# Reshaping a minibinder against sarcosine oxidase subunit gamma

A lone tyrosine marks the binding site on sarcosine oxidase subunit gamma from Acidimicrobiia, joining phenylalanine, leucine and methionine in a nonpolar patch of strands. All structures and changes in binding described here were predicted, not measured.

Target: MAESPAFESPVVRSYESSSGGPLMLTDASATTKWLVRAETGGAAADRMDAPFGSSRTAGGGAFVMGSRPGEWIVTGPADAVAEVVAGLDGVDSSEFVTALDWTHGRALFLVTGTDAPRMLEKVCSLDWSDAMTPNGAVASASVAKVTCDIARYDGDSAPTYMIFCDRSFGQYLFDALIDAGDEFGLAVGLPNG

Starting binder: MKFKIVNMITGEEFEFEKLEEMIEFSKKKGNPFKPVKVIVENEKGKEASYDEPAIMTIQAYESGDFKEYHKKKTGKDFDDL

The predicted pose of the binder on its target:
């Protein structure tokens, strides 16, 4: 098994520690992320089973997002993501299928809380209503002028928004999200605490 | 040593005898993208805890860094709470 380089988050600025709260922003950039591209309508697309604009969970805590026609982001615990990607091994060699490890190339931020839509409308023009951005929705949008892939995942009681961007914009976007959440009492979670 | 997860949204609590059990739970039933309080208790009943989405603890475990991660989050050594 090949050894990956140690991960370093694109968020390097120090922040005051805060306790958890009803609205929480987390730097989850260390999370495993893979980009899958494949022909639409083929066996690989069927196995991904996440149409463009939607998402699903997979075993072991993996999350599969249909980010564009013929393109998926797979994220979650490393072994679970590896299982999803390995599930493509039996696809007919005549089909176009690629899988690239994007863990080091993307930032991932999680915004959790019932006020998350109100916070996000300050920096993103998506219609955050439940009708237009329901649980499981996936969209590409500008967030604080940064191109992002976004997924909504509700779980038990409050929505979580997963926001992916190019790592080169990670520090800027994280700071912009902090500023957007300030009036809502945003709590900031970091790997180093 | 004992491990506990508290779902910060619902208040539901789960206990485990082993770290590996807590990690497996978090991947399957614990919803790795939701915020939890992670609590570690030693045999003398002393605890340390931290709050985060469970995926961050899972990543620390999978990279072999859980002991160091726990120390950074709580200020206490994993084996000497």

Each round made one or two swaps in the working design, the best binder so far, and was compared with it.

## Round 1: K27->Y + I55->F

K27->Y + I55->F ranked far lower. The binder's K27, in helix 1, had touched target G60 and P77, while its I55, in helix 2, met target T31, G76 and P77. The variant could not be placed reliably; either aromatic ring may have crowded this surface.

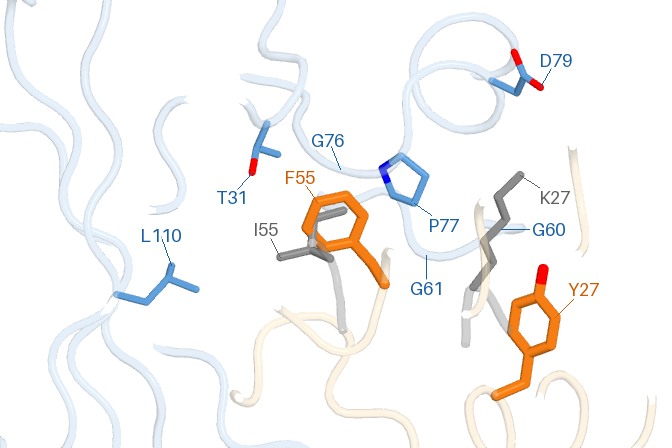
K27->Y + I55->F, with old side chains gray, new ones orange, and target residues including T31, G60 and P77 blue. In every panel, a dashed line is a polar contact in that particular model; the description keeps to bonds found in a majority of the models.

## Round 2: K34->P

With K34->P, predicted affinity fell sharply. This loop lysine had hydrogen-bonded to target T160 and the backbone of target D154 and A158. No credible complex emerged, perhaps because proline donates no hydrogen bonds and restricts the loop's shape.

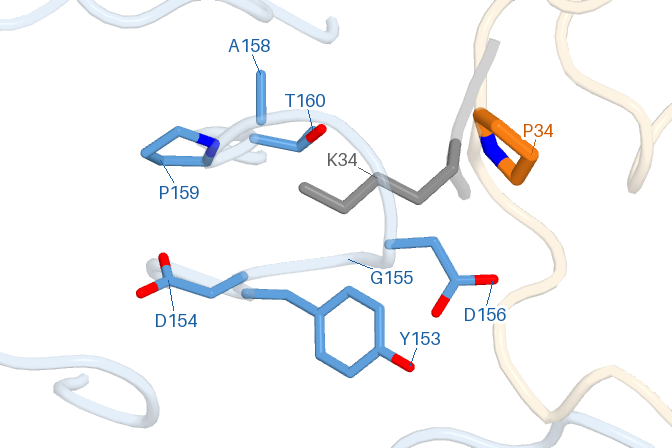
K34->P beside target D154, A158 and T160.

## Round 3: E43->K + Q59->E

E43->K + Q59->E was predicted to destabilize the complex severely, leaving its geometry uncertain. Binder E43 had no lasting contact, but Q59, in helix 2, had hydrogen-bonded to the target's A30 backbone. Glutamate lacks glutamine's donor group, a plausible but unisolated cause.

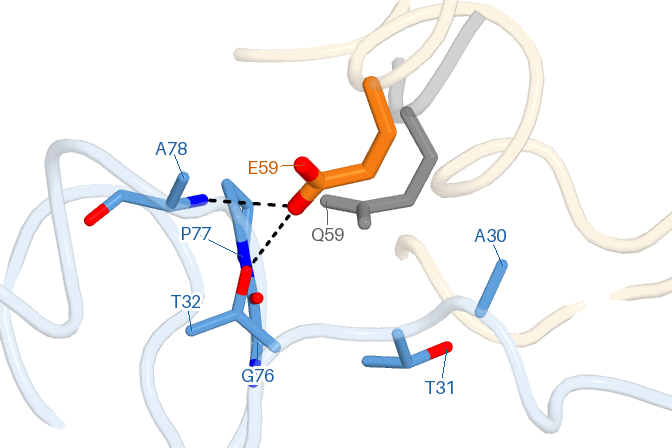
Q59->E near target A30, T31 and T32.

## Round 4: P32->V + M56->L

P32->V + M56->L ranked higher and became the working design. In the binder's loop, valine settled against target G61, which proline had only grazed. Leucine kept helix 2 against target A28, and binder K27 gained a salt bridge to target D79. Closer loop packing may have helped, though neither swap was tested alone.

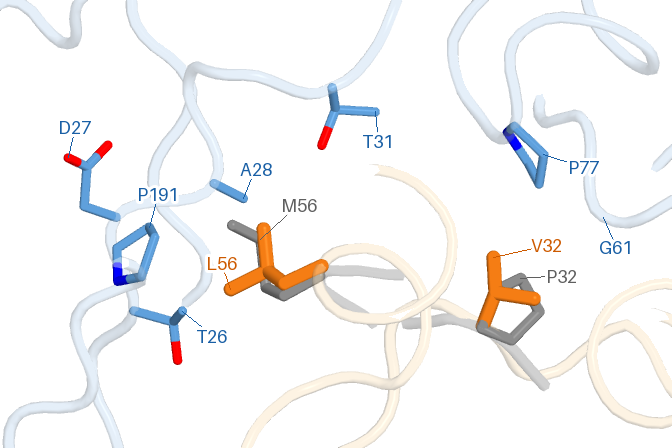
P32->V + M56->L with target G61 and A28.

## Round 5: P53->I

The P53->I variant was predicted to bind much more weakly. Isoleucine kept strand 4 against target T26 and L110 and added A28, but the binder shifted, and its K27 left target G60 and P77. Proline's compact ring probably seated better.

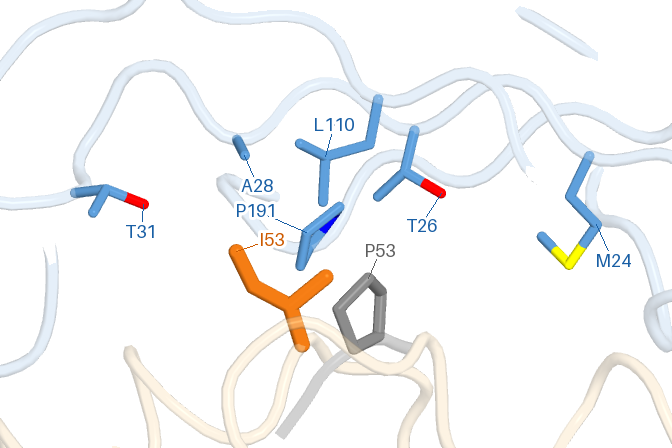
P53->I beside target T26, A28 and L110.

## Round 6: K73->M

Predicted affinity fell with K73->M. Methionine preserved helix 3's contact with target P191, but the hydrogen bond to the target's L190 backbone disappeared and the binder moved. Lysine's amino group may have helped anchor this edge.

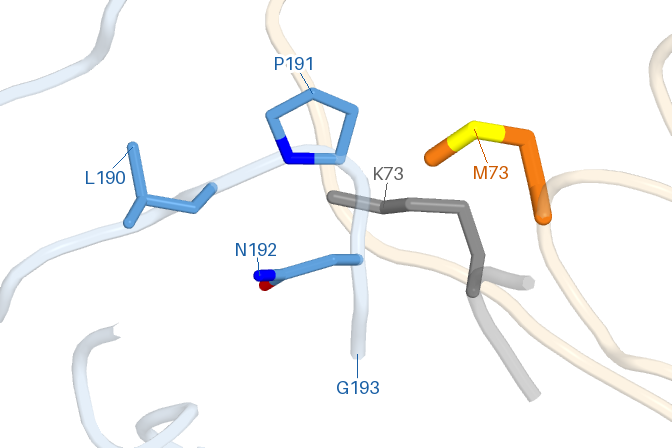
K73->M near target L190 and P191.

## Round 7: D51->I

D51->I was predicted to stabilize the complex and was carried forward. This strand 4 position traded a hydrogen bond with the target's G20 backbone for packing against target S19 and G189. Binder M8 also reached target M24, and binder I9 met target P22 and T112. Removing a charge may have made the area cheaper to bury.

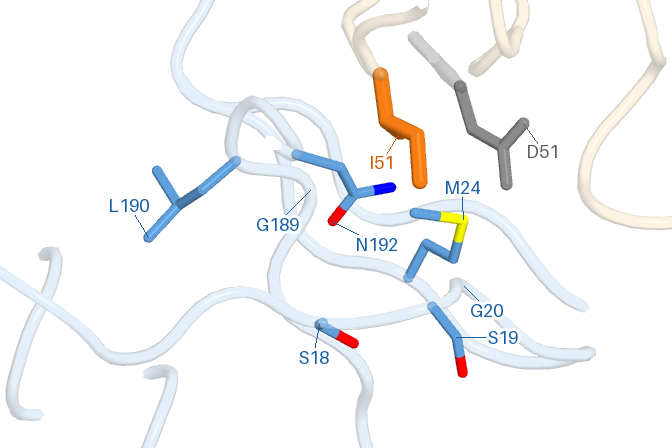
D51->I among target S19, G20 and G189.

## Round 8: F33->N + E62->H

F33->N + E62->H ranked far below the working design. The binder's loop residue F33 had nestled among target F63, L110, Y153 and M162, while its E62 hydrogen-bonded to the target's A78 backbone. No dependable arrangement remained. Small, polar asparagine seems poorly suited to that nonpolar patch, although histidine may have contributed.

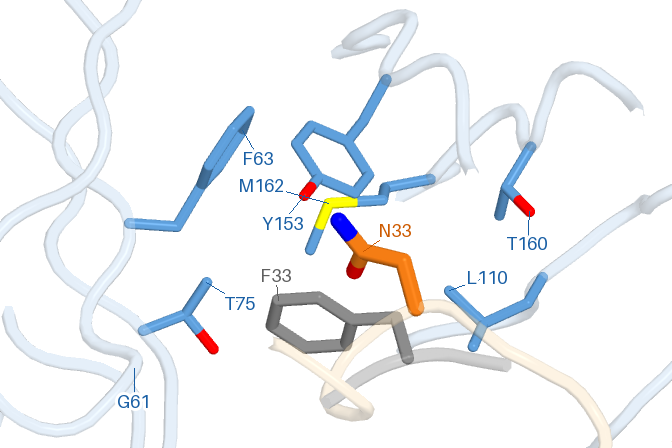
F33->N amid target F63, L110, Y153 and M162.

## Round 9: P53->L

P53->L brought a steep fall in predicted affinity. Leucine still met target T26 and L110 but exchanged A28 for L190. Binder F33 lost target F63 and binder M8 lost target M24, suggesting that replacing proline disturbed packing elsewhere.

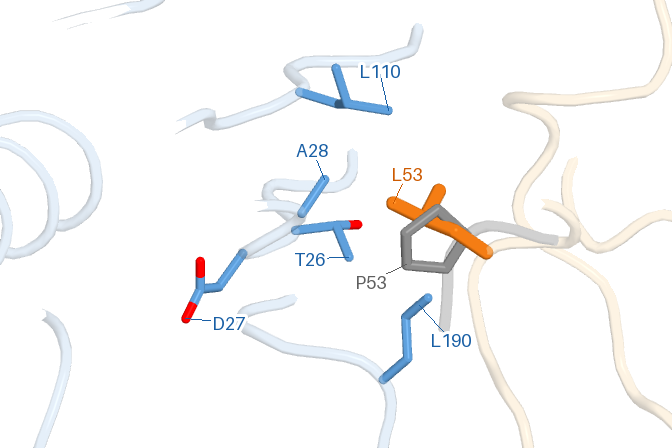
P53->L with target T26, L110 and L190.

## Round 10: N7->F

N7->F ranked lower. The strand 1 asparagine had merely brushed target S157, and phenylalanine found no steady partner. Binder E12 approached the like-charged target D156, but binder K29 gained a salt bridge there, so the contacts offer no clear explanation.

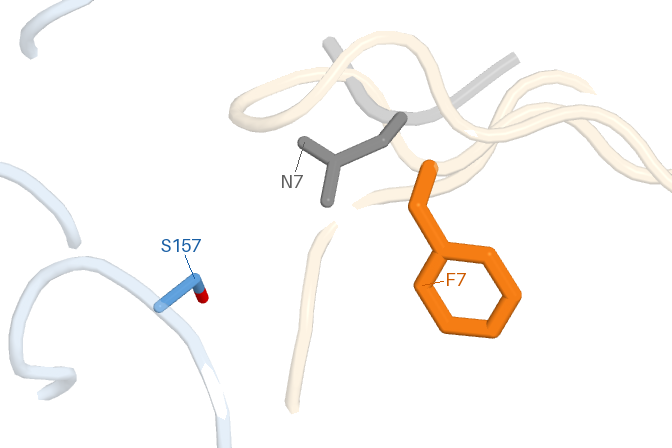
N7->F near target S157.

## Round 11: I9->Q + I55->V

Predicted affinity rose with I9->Q + I55->V, and both swaps were kept. Glutamine retained the loop's contacts with target P22 and T112 while adding hydrogen bonds to target S157 and the P22 backbone. Valine held isoleucine's partners, and nearby binder Q59 reached target P77 and A78. The polar bonds, a snugger helix or both could account for the gain.

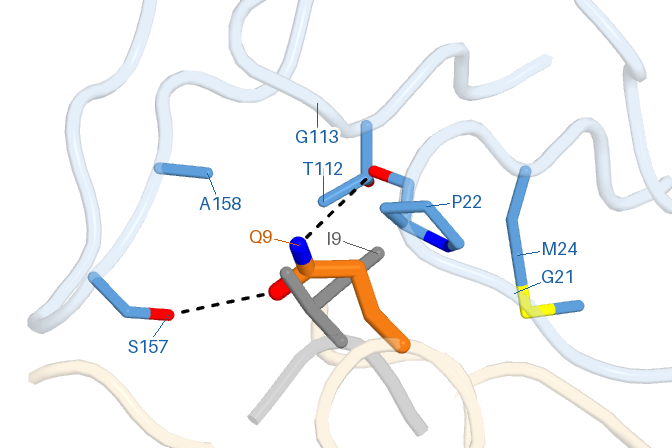
I9->Q among target P22, T112 and S157.

## Round 12: K72->S + K73->N

The K72->S + K73->N variant was predicted to bind more weakly. In helix 3, binder K72 had no stable partner, while K73 rested against target G193. Their replacements only skimmed the target's tail around N192, perhaps for lack of reach. Binder Q9 also lost its bond to target S157.

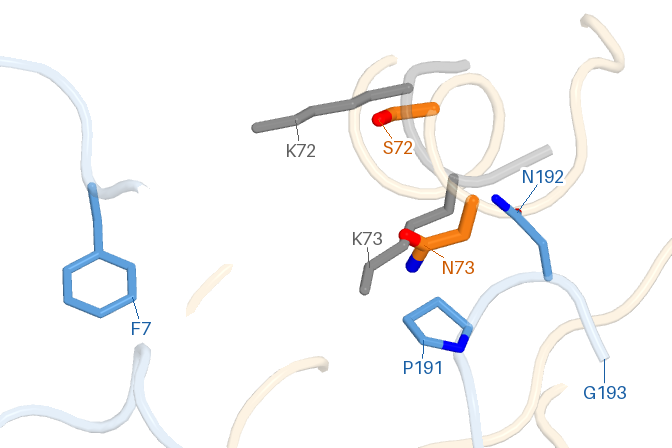
K72->S + K73->N near target P191, N192 and G193.

## Round 13: P35->S + P53->L

P35->S + P53->L was predicted to destabilize the complex greatly. The binder shifted: position 35, in strand 3, lost target M24, and position 53 left target T26, A28 and L110 to graze L126. Both prolines may have helped seat the strands, but serine's share is unknown.

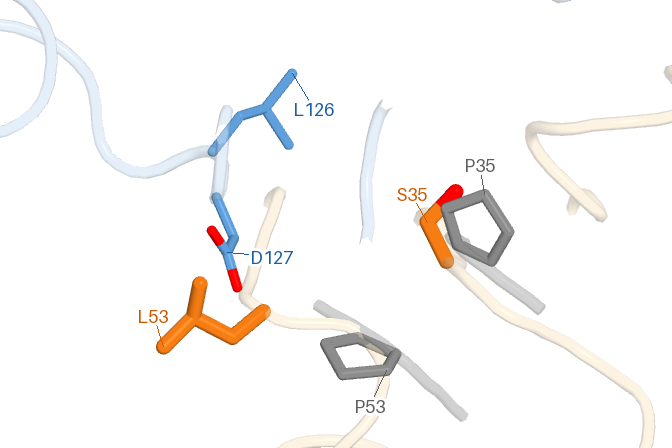
P35->S + P53->L with target L126 and D127, the old binder overlaid on the new pose.

## Round 14: G30->I + P53->L

G30->I + P53->L ranked lower. The binder's loop lost the backbone hydrogen bond from position 30 to target Y153. Leucine kept proline's partners and added target L190, yet the binder moved and its M8 lost target G20, G21 and M24. Extra local contact apparently came at a cost elsewhere.

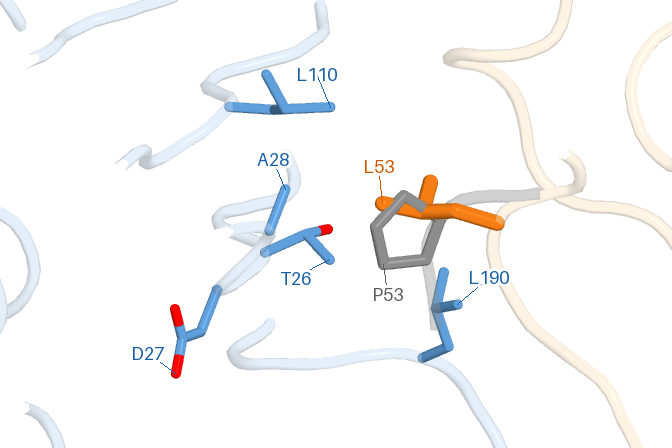
P53->L beside target T26, A28, L110 and L190.

## Round 15: G30->Y

Predicted affinity declined with G30->Y. The backbone bond to target Y153 survived, but binder M8 lost target G20 and G21, and binder Q9 stopped packing against target P22. Glycine may allow a loop shape that bulky residues disfavor.

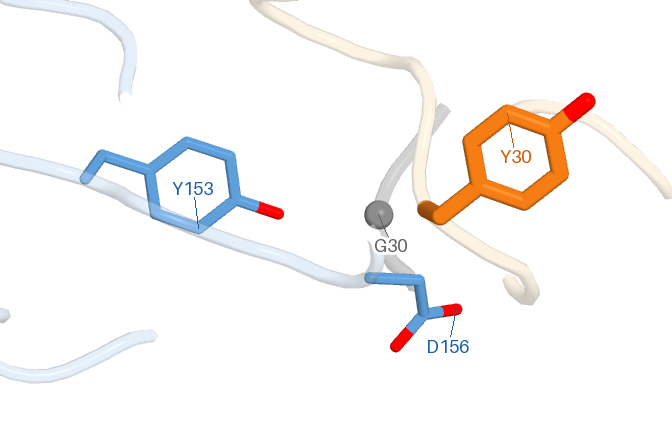
G30->Y next to target Y153 and D156.

## Round 16: V55->R + L56->H

V55->R + L56->H ranked much lower. Binder V55 had lain against target T31, G76 and P77, and binder L56 against target A30 and T31. The variant found no convincing placement, possibly because large, polar groups fit poorly where helix 2 meets these small residues.

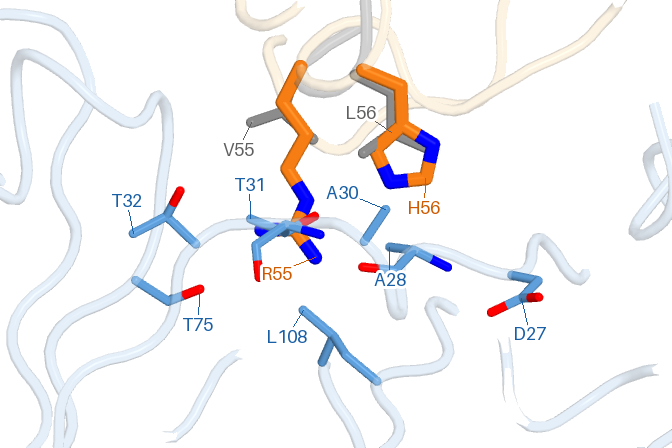
V55->R + L56->H near target A30 and T31, with the variant overlaid on the earlier pose.

## Round 17: E62->M + K73->S

The E62->M + K73->S variant was predicted to bind far more weakly. Methionine removed helix 2's like-charge pairing with target D79, but also a hydrogen bond to that residue's backbone. Serine scarcely reached target G193, and binder Q59 lost target P77 and A78. These losses seemingly outweighed any relief from repulsion.

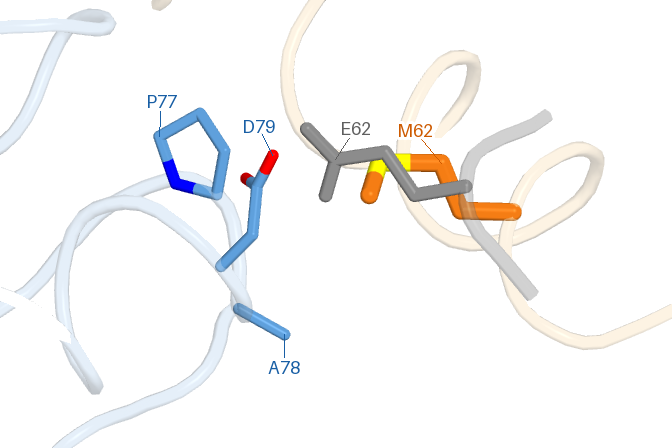
E62->M beside target P77, A78 and D79.

## What this target wants

The best design came from round 11. It carried I9->Q + P32->V + D51->I + I55->V + M56->L and ranked far higher than the start, with a confidently predicted interface.

Final binder: MKFKIVNMQTGEEFEFEKLEEMIEFSKKKGNVFKPVKVIVENEKGKEASYIEPAVLTIQAYESGDFKEYHKKKTGKDFDDL

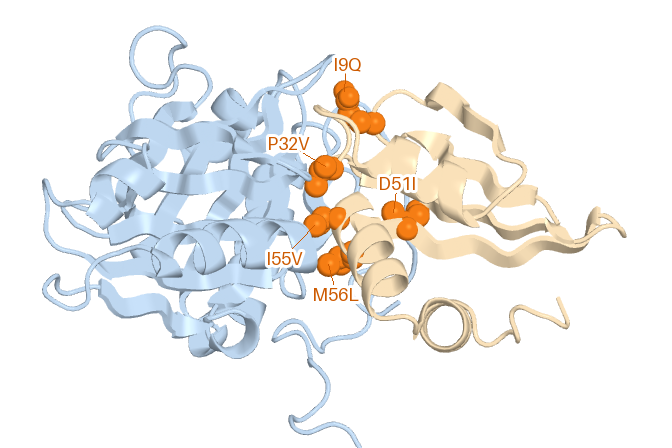
The final complex, with the target pale blue, the binder pale orange and side chains changed from the start as orange spheres.

The predictions favor a nonpolar center: aromatic F33 against target F63, L110, Y153 and M162, and compact P53 against target T26, A28 and L110. Modest aliphatic side chains suit binder positions 32, 55 and 56, and P35 covers target M24. Isoleucine outranked aspartate at binder position 51, though it kept no steady contact in the final model.

Around that center, they favor binder Q9, Q59 and E62 for hydrogen bonds to the target's backbone, K34 for a salt bridge to target D156, and K73 for reaching the target's tail. Several of these preferences rest only on paired swaps.

The modelled changes to avoid in the binder are larger residues at 30 or 53, proline at 34, phenylalanine at 7 and loss of lysine at 73. Less certainly, the predictions also disfavor bulk at 55, a small polar residue at 33 and an acid at 59.